Binder changes against a sigma-70 region 2 domain from Ruminococcus

The target is an RNA polymerase sigma-70 region 2 domain-containing protein from Ruminococcus.

Target sequence: MSESEINEKLKYSPNDGQRALFDQYYNYVYAIALRILRGTVPMSDIEECVIDTFANIMLNYDPDKGGSLKAYIGTVAKRNSINMFRKANGKAYNNISIDSDDFGEVVSGTDVEQAAENTLVSEAIINAIKALGEPDSIIIIQKYFYDRKSSEIGKIVGLSSTAVRARISRAMKKLKNDLADFC

The binder is a 71-residue miniprotein, and its starting sequence is the first baseline: MKLTLFIKALVEAKKKGISLREAIDKILRDALKTIKDNDDDDDDDTDELLEEAIKAALAYAEFEKLRAKRR

The two are predicted to dock like this:
Amino acid sequence: MSESEINEKLKYSPNDGQRALFDQYYNYVYAIALRILRGTVPMSDIEECVIDTFANIMLNYDPDKGGSLKAYIGTVAKRNSINMFRKANGKAYNNISIDSDDFGEVVSGTDVEQAAENTLVSEAIINAIKALGEPDSIIIIQKYFYDRKSSEIGKIVGLSSTAVRARISRAMKKLKNDLADFC
Amino acid sequence: MKLTLFIKALVEAKKKGISLREAIDKILRDALKTIKDNDDDDDDDTDELLEEAIKAALAYAEFEKLRAKRR
């Protein structure tokens, strides 16, 4: 996807634009972070640096200001990676506030209640969508992940635009009811 | 310009120094609780919030796939 297409989406369909920016530049940002930080910090810290970079971009990037999006992203990625590199090489201070001996993964004793407490809400939502069954599960994904119009979805699932809209309305009502019991 | 719930979770994770997993789970849990607490309303705001929660859950699932492939 071109930078101008991403900028258009950021202006007029922000969720779609933010997703497009992330998908297009994730590997680029990761490569910058990896080049600077490999061998200095754990891979989990490199991934945190990537996440921090995209959070900074989503908060601060203005698609109306001109200039290269790729250059801006690279500058933020490099800056964040160098800041993490400096902290890792120089300061015991960042180790004082984080207790590094807590590895809950070796803790046993989680029972079914605690396993249910460990169930992510995102997984519950995905499972509820899958439980709708075809074609409704496909329709919801096409609508909310791919941001497709009902006419486009109708071509995919072999239904009229009116039938797709009616199914979306019923599916959303069912999802609302099914998910109310999760929390 | 409003931030999506997924981007809100990225920002929250940065601000609080918590994982994206923890941040997205809290934000989605709060969203579902709000929807439940206002269930008696024929309110477009809870319908919009459900749409946002669905979008964020789908975005997070795709984010996790991309992380797994990066290894």

Both the structures and the effects on binding described here are computed estimates, and none has been tested in the lab.

The first design makes two changes, L28->D and E51->I. What this pair does to predicted binding, relative to the baseline, is reduce it by a large margin. In the baseline, the binder's L28 sits on the second helix against the target's V121, S122 and I125, while E51 on the third helix hydrogen-bonds to the target's Y144. The model finds no reliable placement for either new side chain, so there are no new contacts to read. A likely problem is the charge that L28->D brings to a mostly greasy patch. The baseline stays as it is.

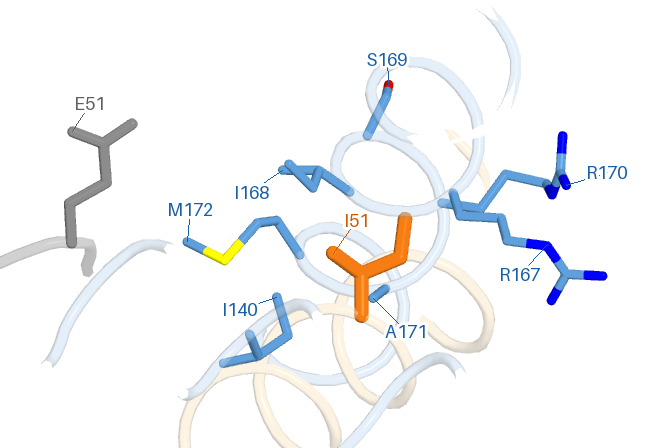
Close-up of E51->I laid onto the earlier design's pose, with the old side chain gray, the new one orange and the target's residues, among them I140 and M172, in blue. Here and below, any dashes link polar atoms that lie close in one sampled model; the text follows the consensus of the predictions, so the two can differ.

The next design combines K2->F and A53->V. Predicted outcome: the complex with the target is left about as stable as before. K2, in the binder's opening loop, only grazes the target's P14, and F2 makes similarly light contact with P14 and Q18. On the third helix, V53 reaches the target's I125 more firmly than A53 does. In exchange, the binder's L28 loses its contact with I125 and its A57 loses S122. The gain and the losses may roughly cancel. The baseline is unchanged.

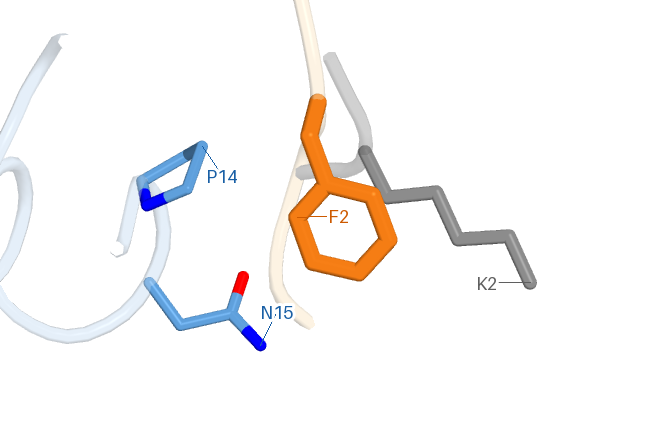
Close-up of K2->F beside the target's P14 and N15.

K55->H with R70->I is worth a look, because it isn't predicted to move binding much either way. Both residues are on the binder's third helix. K55 rests on the target's Y144, whereas H55 turns to the target's R19, with a hydrogen bond, and to F145. R70 lies against the target's Y26 and Y30, and I70 shifts to Y30 and L34. Around the target's Y144 the binder gives up a good deal: the hydrogen bond from E51 and the contacts from I54 and L58. The new contacts may make up for that. The baseline carries on as before.

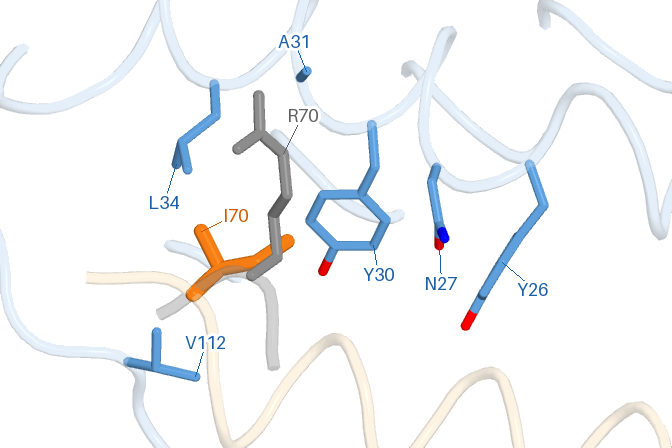
Close-up of R70->I among target residues including Y26, Y30 and L34.

For the design with A53->E and L58->F, we'd expect binding to be far weaker than the baseline's. A53 has only slight contact with the target's I125. L58, nearby on the same helix, sits deeper, against the target's I126, I129, Y144 and F145. Neither replacement gets a dependable position in the model, so its contacts can't be compared. One plausible reason is that glutamate places a charge close to the greasy I125, though the bulkier F58 may matter too. The baseline is kept.

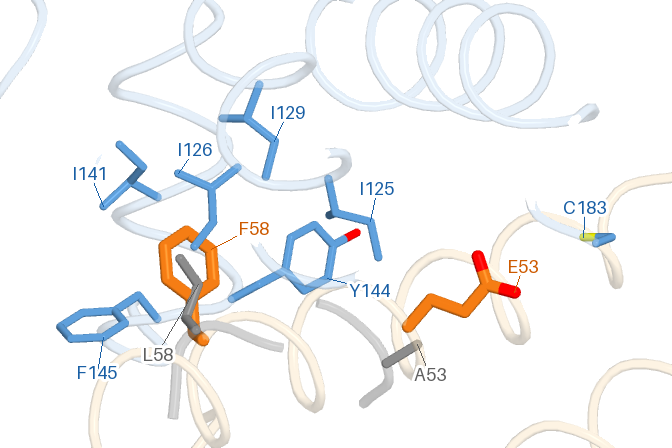
Close-up of L58->F and A53->E with target residues including I125, I126, Y144 and F145.

The next design carries R29->N and E51->L. What it does to predicted binding, relative to the baseline, is reduce it severely. On the second helix, N29 keeps R29's contact with the target's V121. On the third, L51 still touches the target's Y144 but has no hydrogen bond to it, and the binder's I54 and L58 lose their contacts with Y144 as well. The binder's L10 picks up the target's F22 while F63 lets it go. The lost hydrogen bond may contribute, but the K55->H design loses it too and holds level, so the contacts don't fully explain the fall. The baseline stays.

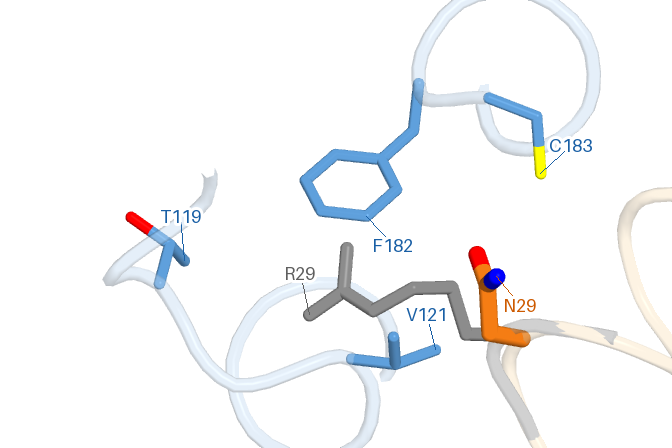
Close-up of R29->N near the target's T119, V121, F182 and C183.

Next come K55->R and A59->Q, both on the third helix. Predicted outcome: the complex with the target is stabilized. K55 touches only the target's Y144. R55 keeps that contact, adds N15 and forms a salt bridge with the target's D147. A59 has only light contact with R19 and F145, while Q59 lies firmly against R19. Elsewhere the binder's L10 gains F22, E51 gains M172 and R71 gains a salt bridge with E47, while F63 loses I51. Arginine's positive charge suits D147, which may be part of the gain, but the two changes aren't separated. This design becomes the new baseline.

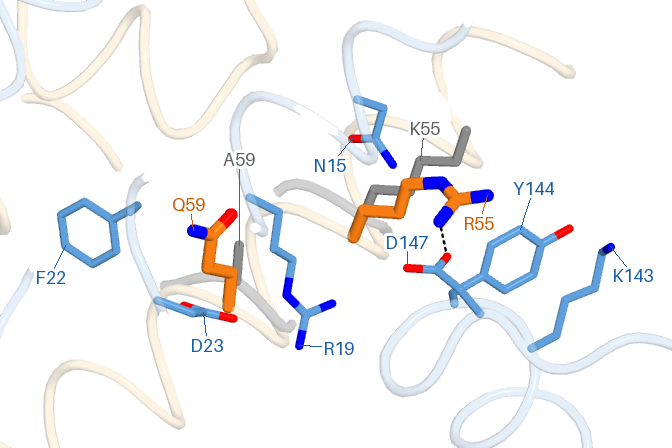
Close-up of K55->R and A59->Q with target residues including N15, R19, Y144 and D147.

K2->Q plus D25->V is worth a look, because it is predicted to impair binding. The binder's residue 2 hydrogen-bonds to the target's Q18 through its backbone, and that bond survives the change of side chain. D25, on the second helix, touches the target's L120 and hydrogen-bonds to the backbone of V121. V25 loses both and leans on N118 instead. Valine's side chain can't form hydrogen bonds, which probably accounts for some of the drop. The baseline is still the R55 and Q59 design.

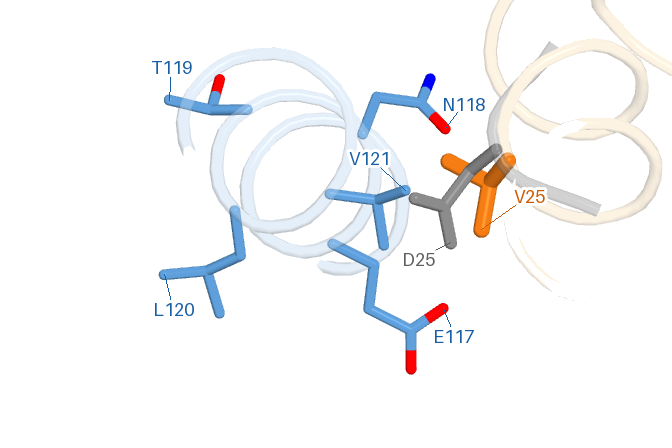
Close-up of D25->V with the target's E117, N118, T119, L120 and V121.

For the design with L28->F and E62->S, we'd expect binding to be far weaker than the baseline's. The listed contacts hardly show why: F28 touches the same target residues as L28 (V121, S122 and I125), and S62 keeps E62's contact with F145. Farther off, the binder's L10 loses the target's F22 and R70 loses a hydrogen bond to N27, while L58 gains I141. Phenylalanine is larger than leucine and may fit this spot less well, but that is a guess. The baseline doesn't change.

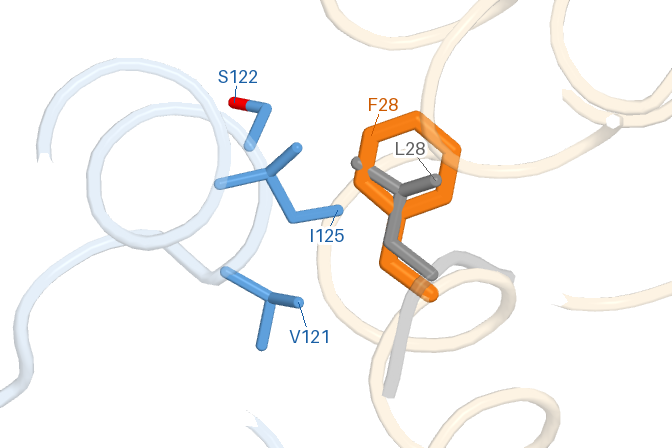
Close-up of L28->F against the target's V121, S122 and I125.

The following design has D42->Q and E51->R. What it does to predicted binding, relative to the baseline, is reduce it. D42, in the loop before the third helix, comes only lightly near the target's K176, and Q42 has no lasting contact. R51 still lies against the target's Y144 and M172, as E51 does, but without the hydrogen bond to Y144. The binder's K36 gains a hydrogen bond to the backbone of C183, which evidently isn't enough. Losing the bond at Y144 may play a part, with the same caution as before. The baseline is retained.

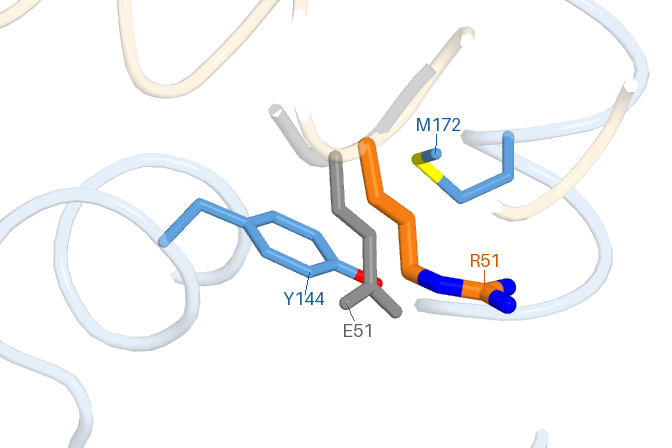
Close-up of E51->R with the target's Y144 and M172.

Now L50->F and R70->L, both on the third helix. Predicted outcome: the complex with the target is destabilized. F50 actually touches more of the target than L50 does, adding L175 and L179 to M172 and K176. L70 touches Y26 and Y30 but can't keep R70's hydrogen bond to the target's N27. The binder's T46 also loses its hydrogen bond to K176, and R55 now sits near the target's R19, a like charge. Lost polar bonds may outweigh the added greasy contact. The baseline holds.

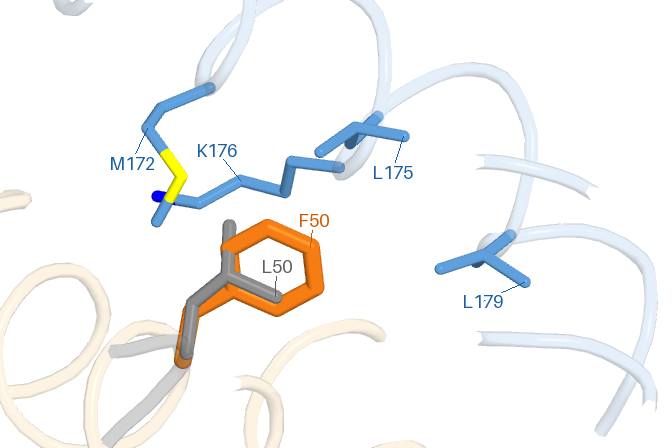
Close-up of L50->F with the target's M172, L175, K176 and L179.

T4->V together with D42->E is worth a look, because it isn't predicted to shift binding noticeably. T4, in the opening loop, touches the target's N15 and Q18 and hydrogen-bonds to Q18 through both side chain and backbone. V4 has no lasting contact at all, and neither does E42. The binder's K2 swaps its backbone hydrogen bond to Q18 for contact with D147, and L58 adds I141, while V11 loses A55 and K14 loses N56. The contacts alone don't explain why so much can go at so little cost. The baseline remains in place.

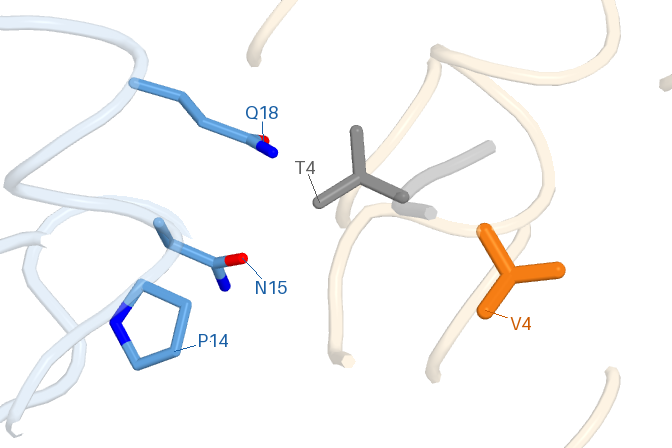
Close-up of T4->V with the target's P14, N15 and Q18.

For the design with L10->F and L28->F, we'd expect binding to be far weaker than the baseline's. On the first helix, L10 touches the target's F22 and I51, and F10 keeps only I51. On the second, F28 again reaches V121, S122 and I125, just as L28 does. The binder's K14 loses the target's A55 and L58 gains I141. The extra size of phenylalanine may be hard to accommodate at one or both positions, but the pair can't say which. The baseline is not replaced.

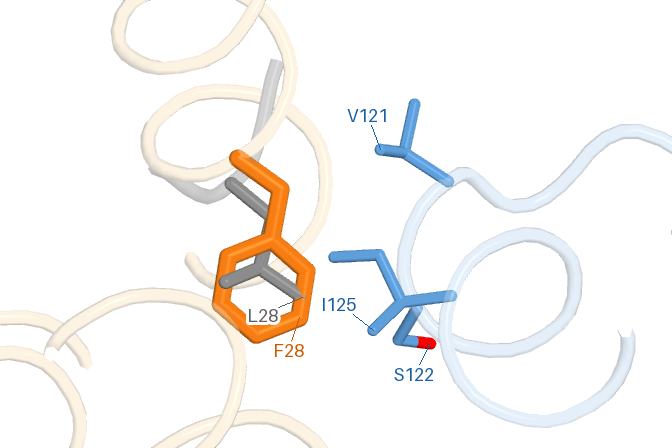
Close-up of L28->F, here paired with L10->F, against the target's V121, S122 and I125.

M1->F and L50->E come next. What they do to predicted binding, relative to the baseline, is reduce it drastically. M1, at the start of the binder, rests on the target's L10, and L50 lies against M172 and K176. The model gives no trustworthy position for either new residue. Glutamate's charge could suit K176 but not the greasy M172, which may be part of the trouble. The baseline goes forward unaltered.

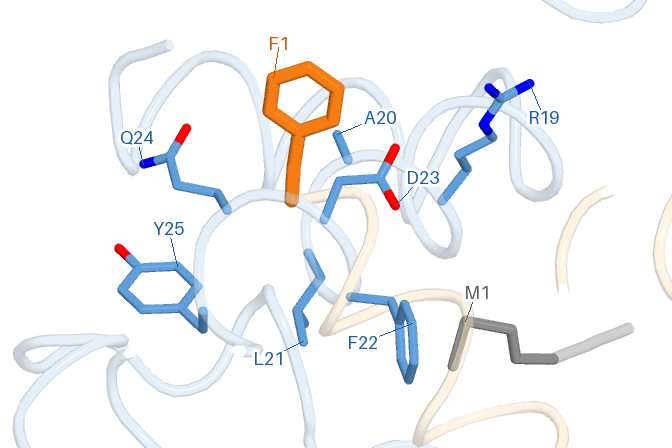
Close-up of M1->F laid onto the earlier design's pose, with target residues including R19, F22 and D23.

The next design pairs L10->V with D39->Y. Predicted outcome: the complex with the target is about as stable as the baseline's. V10 gives up the target's F22 but keeps I51 and adds A55. In the loop, D39 only brushes K176, while Y39 settles against K176 and N177 and hydrogen-bonds to N177. The binder's L50 gains L175 and F63 gains I51, though T4 loses contact with Q18. Tyrosine's new contacts may offset the smaller side chain at position 10. The baseline stays put.

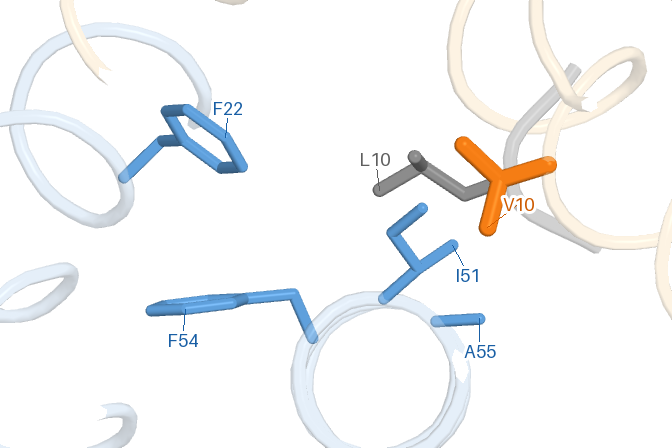
Close-up of L10->V with the target's F22, I51, F54 and A55.

Y60->F with R70->L is worth a look, because it is predicted to impair binding. Y60 has only faint contact with the target's S122, and F60 is no different. R70 hydrogen-bonds to the target's N27 and touches Y30. L70 touches Y26, N27 and Y30 but has no hydrogen bond, and the binder's T4 loses contact with Q18. Leucine can't replace arginine's polar bond, a likely part of the cost. The baseline is left alone.

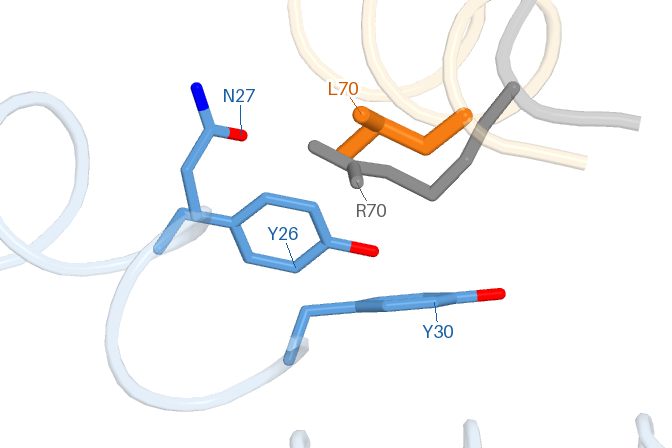
Close-up of R70->L with the target's Y26, N27 and Y30.

For the design with R21->I and L58->W, we'd expect binding to be weaker than the baseline's. R21, on the second helix, touches the target's E113 and L120 and forms a salt bridge with E113. I21 keeps only L120. W58 holds on to I126 and F145 and adds I141, but gives up I129 and Y144. The binder's I54 moves from Y144 to I129 and I140. Isoleucine has no charge to offer E113, which may explain some of the loss. The baseline is unaltered.

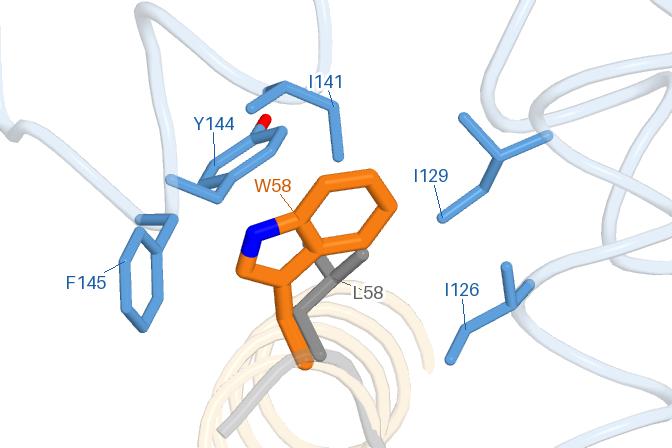
Close-up of L58->W with the target's I126, I129, I141, Y144 and F145.

I7->S and D41->P make up the next design. What they do to predicted binding, relative to the baseline, is improve it. I7, on the first helix, touches the target's Q18 and M58. S7 keeps M58 and hydrogen-bonds to Q18. In the loop, D41 has no lasting contact, while P41 hydrogen-bonds to K176 through its backbone. The binder's M1 gains Q18 and M58, and its L3 gains M58. Serine's polar side chain suits Q18, though the proline change may matter as well. This design becomes the baseline.

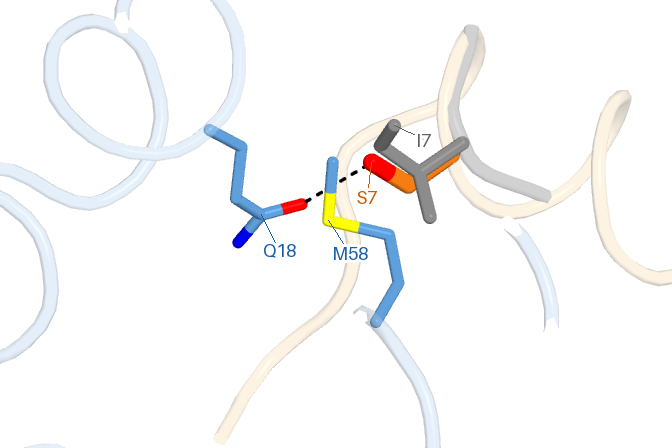
Close-up of I7->S with the target's Q18 and M58.

That design is the overall best, and it is predicted to bind far better than the starting one. It carries four changes: I7->S, D41->P, K55->R and A59->Q.

Final sequence: MKLTLFSKALVEAKKKGISLREAIDKILRDALKTIKDNDDPDDDDTDELLEEAIRAALQYAEFEKLRAKRR

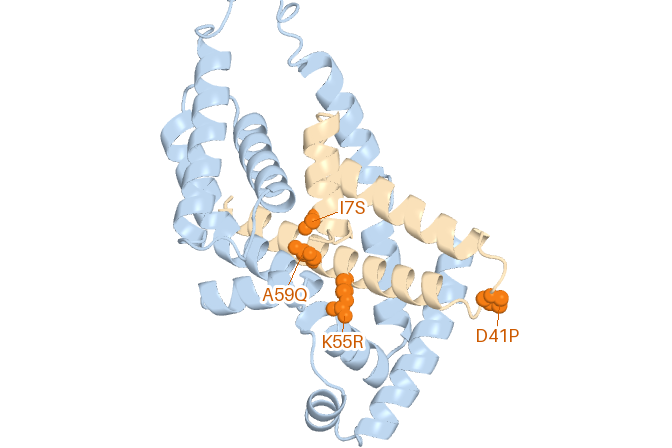
The whole final complex, with the target pale blue, the binder pale orange and the side chains that differ from the start shown as orange spheres.

What this target wants, as far as the predictions go, is a greasy core with well-placed polar contacts around it. The binder's L28 (against V121, S122 and I125), L50 (against M172 and K176) and L58 (against I126, I141, Y144 and F145) carry much of that core. The predictions favor leucine at all three: the aspartate, glutamate and larger aromatic side chains tried there all come in designs that fall, though always alongside another change. Position 10 also wants a greasy side chain, and valine seems tolerable there.

Around the core, the predictions favor R55 facing D147, S7 facing Q18 and D25 bonded to the backbone of V121. E51 beside Y144 also looks worth keeping, since isoleucine, leucine and arginine there all appear in weaker designs, but its hydrogen bond alone doesn't account for that. R70 looks useful where it bonds to N27: both leucine designs fall, while isoleucine holds level in the earlier baseline, where that bond is absent. Q59 and P41 come with gains that can't be credited to them alone.

The opening and middle loops look more forgiving, with changes at positions 2, 4, 39 and 42 each appearing in a design that holds level. The main things to avoid are charge or extra bulk in the leucine core, and trading a bonded polar side chain for a greasy one simply because it touches more of the target.